# Shaping a minibinder for a Bifidobacterium Fic/DOC protein

The target is a Fic/DOC family protein from Bifidobacterium.

Target sequence: MLDTELVLEGEFVPSDGPARDIFAAKGVGDGMDYVRRWAQEHAPLNVDLIKRLHEVTTLDAQPVMRGQFRPYGYIARITATTVKTADPLEIYEDVEALIESLRSSTAHTILKAAGFHTFFENIHPFADGNGRTGRQLLNLMLLEAGYPPVAIKHDAGRNYSRSLEQWQIHDNAHPFLKILESSI

Starting minibinder: MSEDSNERRELIDDFFEFLDGGKIDIDKLKKIKKKHKNNRLVKRVLILGYEAVDDKSDSKDEIEDLIEEFE

This is the structural model for those sequences.
């Protein structure tokens, strides 16, 4: 029998191991399919889109956390830096402010996308899956601007993770910006 | 609204305004650093500014100095 909790309380994901990796991989694929559809429809970026993307892409997360901003009192996922993430009570308004600044900007797509990614990861809206969601939002912005749908090549996948580590831990955006430039 | 949220929103607005200038304005980056000196995210903003500037510009050296001064 499958996990009784899956039957009674909806979908539950294994806590770790190979099965969780399978859910994560499927979630990444589903998230990108969602992003491609939104880009084709030219739907405006908004909080509901961000939450829906997280819900679709985080199949390796517990169902109650999917598509939900961090609740009050939730400890944000710890980075190696001392940068404060957003207070849960203010996440919605901080994300809305970020979206408004992006919408109003006339800067080049690459710079806008890098800036948005930086501030989105700083706000850290979700309990888990912020990196994945942020990367897929980056791809949405690139696709809507007419750039290729593949922002990160297979070989760059490992480099992408390292570039985010460089940014989050060592305050070095160089590797990340080079990956974005090489993908155009 | 908390003090941290206000600082984040102001930094976001200031950075995107800097990007919208079209021409790199080092004085705007200096103002951003001075206004937000206690915000650790400012270093990442300065790094993005550094990457936005033409490699041969004297402004790159000035931005690099601003980054090195950041604690």
């Amino acid at each position: 029998m499958l996990d009784t909790e899956l039957v009674l309380e909806g979908e539950f994901v294994p806590s770790d191991g190979p099965a969780r990796d399978i859910f994560a991989a499927k979630g990444v694929g589903d998230g990108m399919d969602y992003v491609r559809r939104w880009a084709q429809e030219h739907a405006p970026l908004n909080v509901d889109l961000i939450k829906r993307l997280h819900e679709v892409t985080t199949l390796d997360a517990q169902p109650v956390m999917r598509g939900q901003f961090r609740p009050y009192g939730y400890i944000a996922r710890i980075t190696a830096t001392t940068v404060k993430t957003a207070d849960p009570l203010e996440i919605y308004e901080d994300v809305e402010a970020l979206i408004e600044s992006l919408r109003s900007s006339t800067a080049h797509t690459i710079l806008k996308a890098a800036g948005f990614h930086t501030f989105f990861e700083n706000i850290h809206p979700f309990a888990d899956g912020n990196g994945r969601t942020g990367r897929q939002l980056l791809n949405l912005m690139l696709l809507e601007a007419g750039y290729p749908p593949v922002a990160i090549k297979h070989d760059a996948g490992r480099n992408y993770s390292r570039s985010l580590e460089q940014w989050q831990i060592h305050d070095n955006a160089h590797p990340f910006l080079k990956i974005l430039e090489s993908s155009i | 609204m908390s003090e941290d949220s206000n600082e984040r929103r102001e930094l976001i607005d200031d950075f995107f305004e800097f990007l919208d200038g079209g021409k790199i304005d080092i004085d705007k980056l200096k103002k951003i650093k001075k206004k937000h000196k206690n915000n650790r995210l400012v270093k990442r903003v300065l790094i993005l500014g550094y990457e936005a500037v033409d490699d041969k510009s004297d402004s790159k050296d000035e931005i690099e100095d601003l980054i090195e001064e950041f604690e």

Every structure and binding outcome here is a computer prediction, and none comes from a laboratory measurement.

## Along the binder's first helix

Q: What does R8Y, in helix 1 of the binder, do to the starting design?

A: It is predicted to bind far worse. Arg8 forms a salt bridge with the target's Asp94, hydrogen bonds to Asn122 and the Lys84 backbone, and rests against Ala86 and Ile123. With tyrosine, the binder cannot be placed reliably. A rigid, neutral ring probably cannot reproduce that polar network.

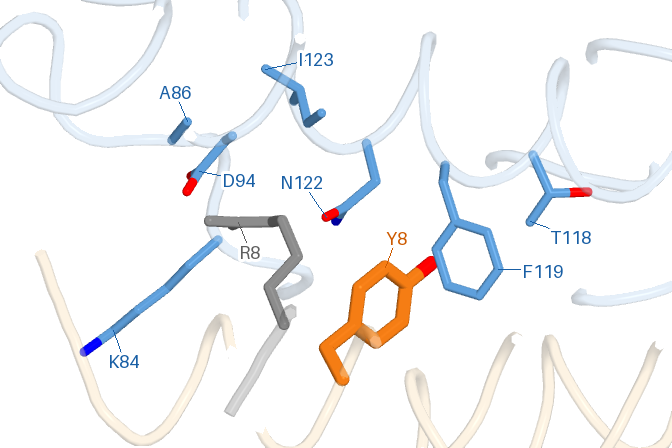
R8Y overlaid on the earlier pose, with the old side chain gray, the new one orange, and target residues including Lys84, Asp94 and Asn122 blue. Here and below, any dashes link polar atoms that lie close in one sampled model; the text counts only contacts that most of the models share.

Q: How does isoleucine fare at the same position, in R8I?

A: Predicted binding is much weaker than for the starting design, and no dependable pose emerges. Isoleucine offers a nonpolar surface, but its short, branched side chain cannot replace arginine's bonds to the target's Asp94 and Asn122.

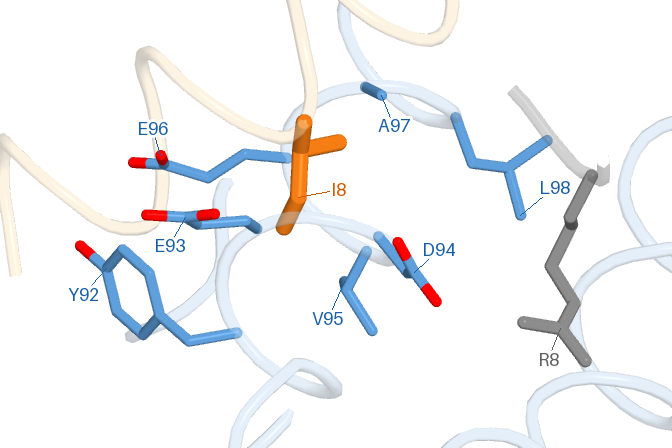
R8I overlaid on the earlier pose, near target residues Glu93, Asp94 and Leu98.

Q: What about R9Y, one step along the helix?

A: This variant ranks far worse. In the starting design Arg9 simply leans on the target's Ala97, yet tyrosine leaves the whole docking uncertain. The ring may fit poorly against the target's helix, though that modest contact hardly explains so large a drop.

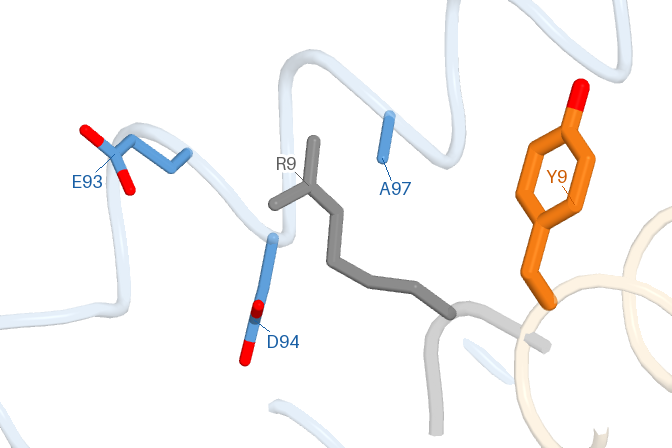
R9Y superimposed on the earlier pose, beside target residues Glu93, Asp94 and Ala97.

Q: What happens with F16S, farther down helix 1?

A: The edit is predicted to destabilize the complex severely. Phe16 nestles among the target's Ser101, Leu102, Ser105, Lys112 and Phe119, whereas the serine variant finds no convincing position. A small polar side chain would likely leave that space unfilled and give up much of the buried surface.

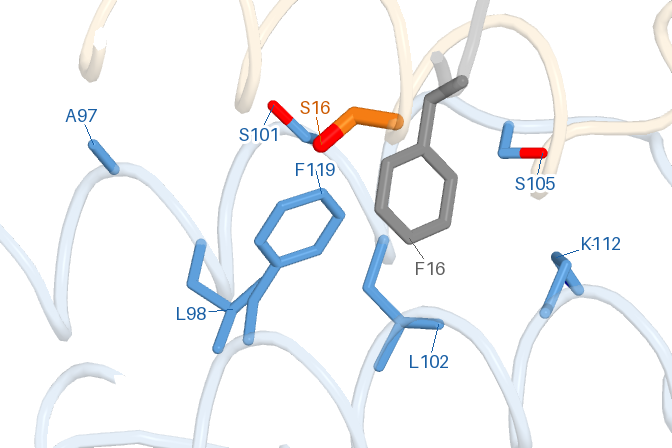
F16S overlaid on the earlier pose, among target residues including Leu102, Lys112 and Phe119.

Q: Back at binder position 8, how does R8H compare?

A: It underperforms the starting design in silico by a wide margin, with no well-defined complex. Histidine can form hydrogen bonds, but it is shorter than arginine and mostly uncharged at neutral pH. Linking the target's Asp94 and Asn122 seems to take more than polarity.

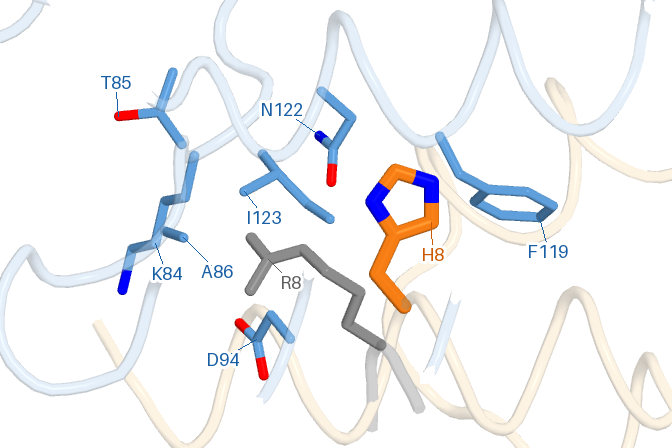
R8H superimposed on the earlier pose, with target residues including Ala86, Asp94 and Asn122.

Q: What does L19F do near the end of helix 1?

A: Predicted binding is far weaker. Leu19 lies against the target's Ala107 and Leu111, and with phenylalanine the binder's placement becomes unreliable. Both side chains are hydrophobic, so the trouble is probably the size or flat shape of the ring.

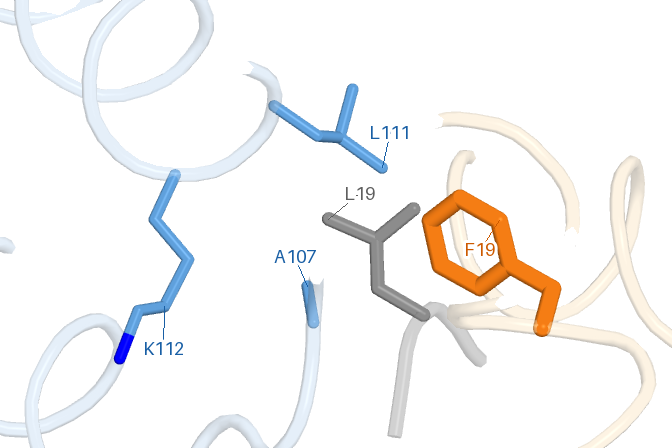
L19F beside target residues Ala107, Leu111 and Lys112.

Q: What does D4Q do near the start of helix 1?

A: Predicted binding is far stronger, and this variant becomes the current lead. Asp4 forms a salt bridge with the target's Lys84, while Gln4 instead hydrogen bonds to the backbone of Lys84 and Thr85. Glutamine is longer and can both donate and accept hydrogen bonds, which may suit this target loop.

Helix 3 of the binder gains contacts too: its Arg40 and Lys43 form salt bridges with the target's Asp171, and Arg40 bonds to the target backbone at Gln168. Some of the benefit may therefore arise away from the edit. D4Q is carried forward.

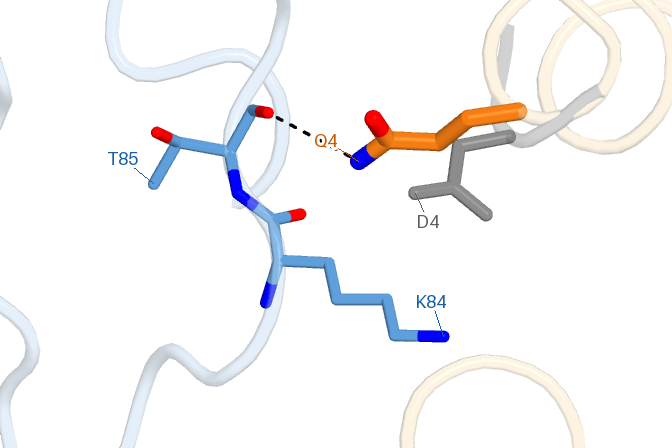
D4Q next to target residues Lys84 and Thr85.

## The third helix and the binder's loops

Q: How does I47P, within helix 3, affect the current lead?

A: It ranks far worse. Ile47 sits against the target's Trp167 and Asp171, and the proline variant yields no trustworthy pose. Proline lacks the backbone hydrogen that a helix uses for bonding, so it may distort helix 3 as well as alter the packing.

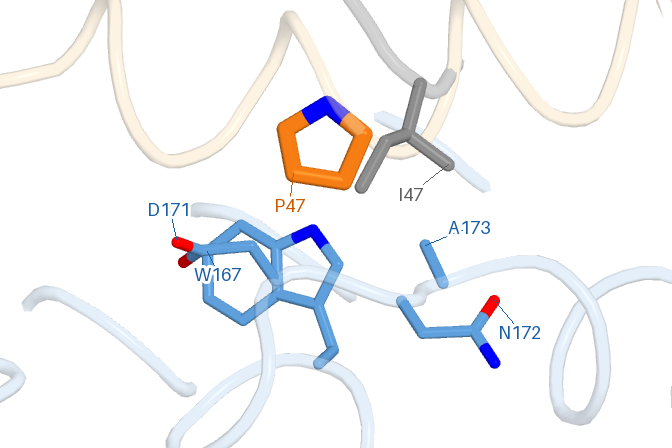
I47P near target residues Trp167, Asp171, Asn172 and Ala173.

Q: What comes of K23Y, in a loop of the binder?

A: The variant is predicted to bind much worse. Lys23 has no lasting contact with the target, yet with tyrosine the complex is no longer modelled with confidence. The contacts do not explain this result.

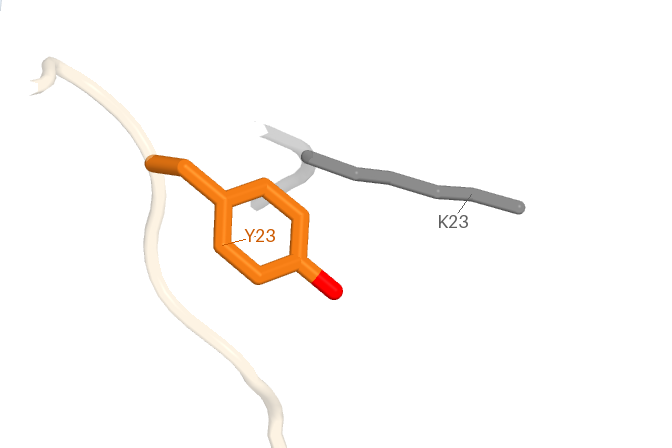
K23Y overlaid on the earlier pose, with no target residue close enough to draw.

Q: And S59K, in another binder loop?

A: This one ranks better and becomes the current lead, carrying both D4Q and S59K. Neither Ser59 nor Lys59 touches the target consistently, and the binder's Gln4 loses its hydrogen bond to the target's Lys84 backbone, so the contacts do not account for the gain. A shift in overall charge could contribute, but that is a guess.

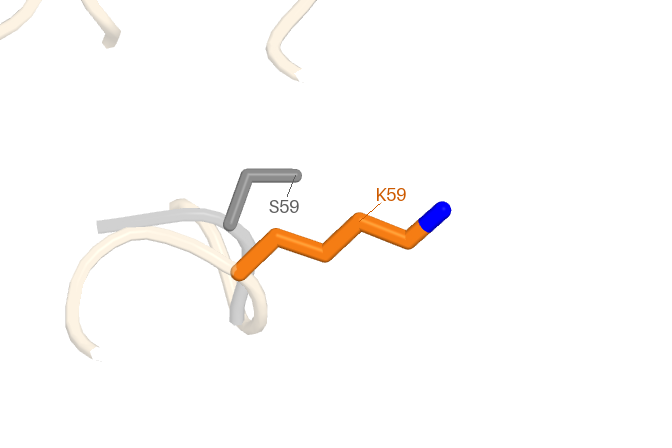
S59K, with no target residue near enough to appear.

## Arginines across the interface

Q: What is the effect of R9S in helix 1?

A: Predicted binding is weaker. In the current lead, Arg9 lies along the target's Glu93 and Ala97 and forms a salt bridge with Glu93. Ser9 only grazes Asp94 and Ala97 on that helix. Together with R9Y, this suggests that a long, flexible, positive side chain suits the position.

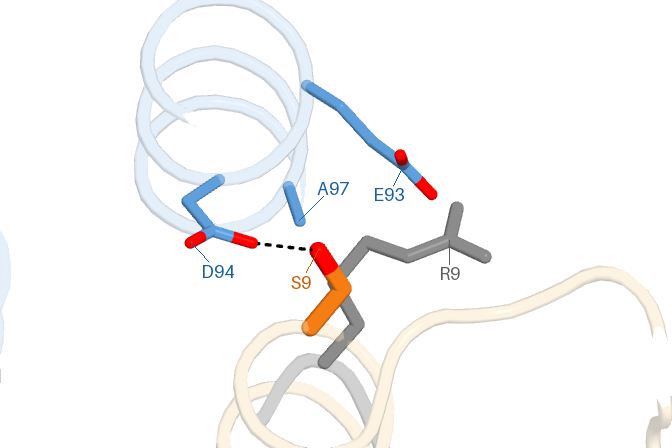
R9S facing target residues Glu93, Asp94 and Ala97.

Q: How does R44L, in helix 3, turn out?

A: It is predicted to destabilize the complex greatly. Arg44 rests on the target's Trp167, hydrogen bonds to its backbone and pairs with Asp171. Leu44 trades all of this for a contact with the target's Thr118. The binder's Phe16 also parts from target Phe119, and its Arg40 from target Thr81 and Val83, so Arg44 may help seat both helices.

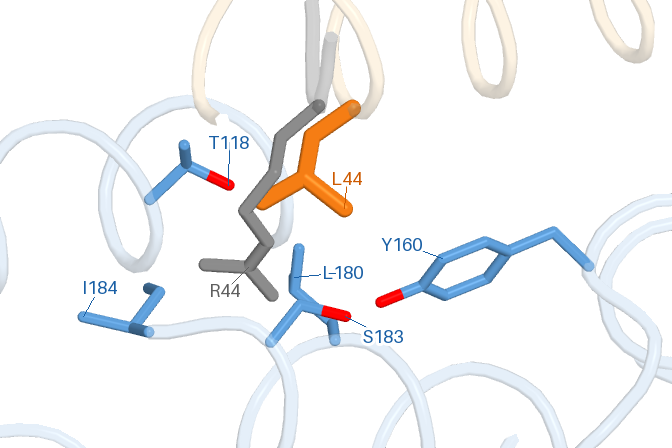
R44L with the old binder overlaid on the new pose, near target residues including Thr118, Tyr160 and Leu180.

Q: What happens when R8K swaps one positive side chain for another?

A: The variant ranks far worse. Where Arg8 engages the target's Ala86, Asp94, Asn122 and Ile123, Lys8 merely brushes them. The binder shifts, and its Phe16 and Arg40 lose the same packing as in R44L. Charge alone appears insufficient: every replacement tried here points to arginine's reach and its broad, hydrogen-bonding guanidinium group.

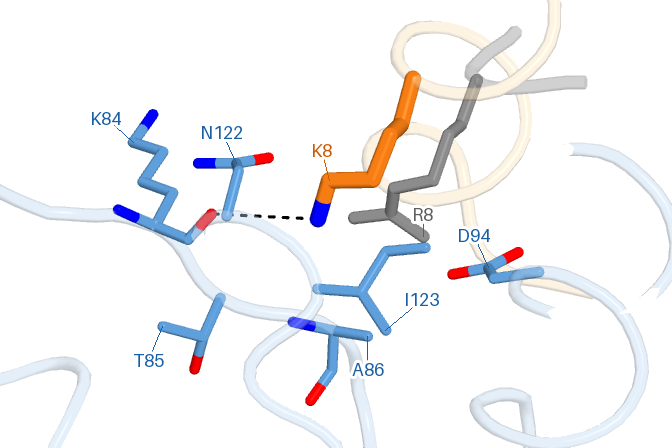
R8K among target residues including Ala86, Asp94, Asn122 and Ile123.

## Around the target's Thr118 and Phe119

Q: What does L11Q do in the middle of helix 1?

A: Predicted binding is much weaker. Leu11 presses against the target's Phe119, as do the binder's Ile12, Phe15, Phe16, Leu41 and Val45. The glutamine variant has no reliable docking, plausibly because a polar amide is costly to bury in this hydrophobic cluster.

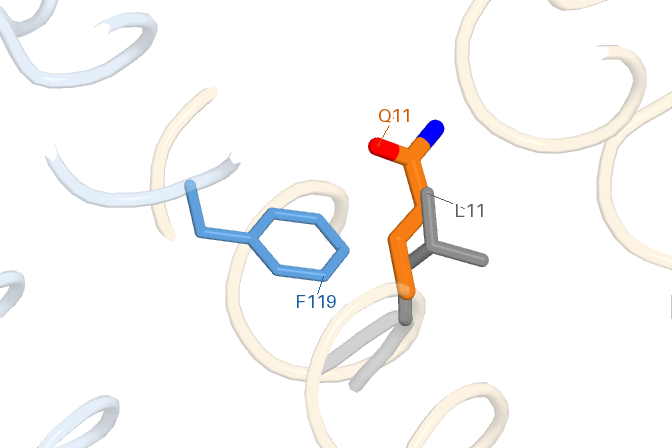
L11Q beside target residue Phe119.

Q: How does L48D fare in helix 3?

A: It underperforms heavily in silico. Leu48 fits against the target's Thr118 and Trp167, while Asp48 makes only a hydrogen bond to Thr118. Helix 1 rearranges its contacts as well: Arg9 gains a bond to the target's Glu93 backbone, Phe16 exchanges target Phe119 for Gly115, and Ser5 and Leu19 lose packing against target Glu90 and Ala107, respectively. The new bonds apparently cannot offset the lost packing and a charge in largely nonpolar surroundings.

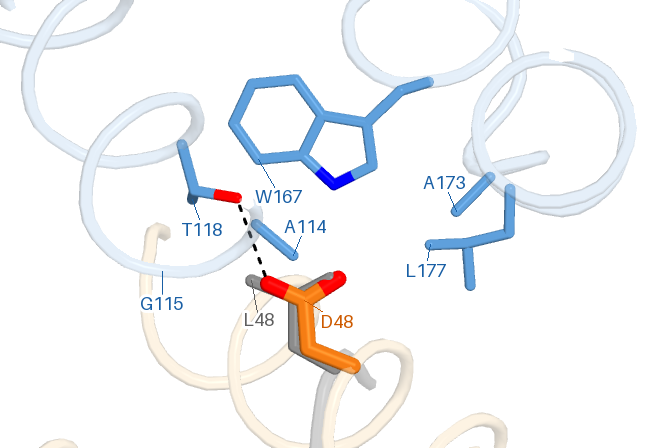
L48D among target residues including Ala114, Thr118 and Trp167.

## The target loop at Asp171

Q: What follows from K43V in helix 3?

A: The design is predicted to bind far worse. Lys43 forms a salt bridge with the target's Asp171, and the short, neutral Val43 makes no persistent contact. Although the binder's Arg44 picks up target Thr118, its Arg40 loses target Thr81 and the Gln168 backbone bond, and its Phe16 leaves target Phe119. The salt bridge may help hold the wider interface in register.

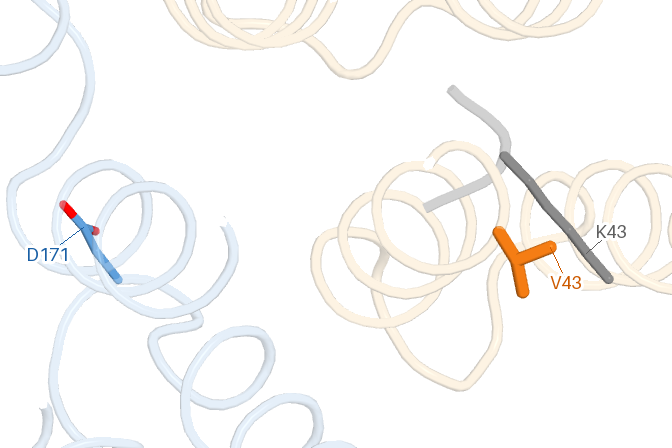
K43V opposite target residue Asp171.

Q: What about I47L, which exchanges isomers in helix 3?

A: It ranks worse than the current lead. Leu47 touches the target's Trp167 and Asp171 just as Ile47 does, but the binder's Lys43 loses its salt bridge to Asp171, and its Arg40 comes away from target Thr81. The different branching may nudge these neighbours, which would fit with I47P in suggesting that local helix geometry matters.

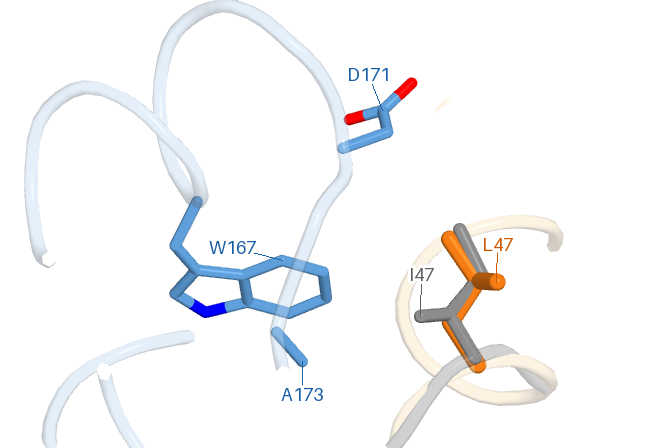
I47L beside target residues Trp167, Asp171 and Ala173.

## What this target wants from a binder

The best design overall carries D4Q and S59K. It ranks far better than the starting design, and its interface is predicted with confidence.

Final sequence: MSEQSNERRELIDDFFEFLDGGKIDIDKLKKIKKKHKNNRLVKRVLILGYEAVDDKSDKKDEIEDLIEEFE

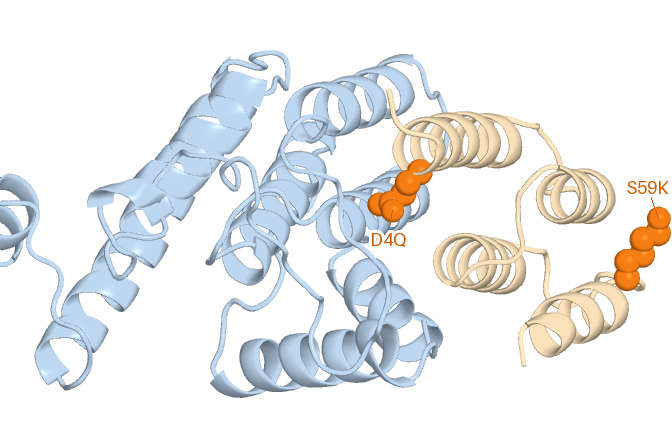
The whole final complex, with the target pale blue, the binder pale orange, and the side chains changed by D4Q and S59K as orange spheres.

The predictions favor a hydrophobic centre built from binder helices 1 and 3. Leu11 and Phe16 belong to the cluster around the target's Phe119, Leu19 meets target Ala107 and Leu111, and Ile47 and Leu48 cover target Trp167. Shape seems to count, with leucine preferred to phenylalanine at binder position 19 and isoleucine to leucine at 47.

Around that centre, they favor long polar side chains on the binder: glutamine at 4 for the target's loop backbone, arginine at 8 for its Asp94 and Asn122, and arginine at 9 for its Glu93. The binder's Lys43 and Arg44, joined by Arg40, supply positive charge opposite target Asp171. Lysine is also preferred at binder loop positions 23 and 59, for reasons the contacts leave open.

The predictions argue against polar or charged residues in the hydrophobic centre, proline in helix 3, removing the positive charges that face the target's acidic residues, and treating lysine as a stand-in for the binder's Arg8.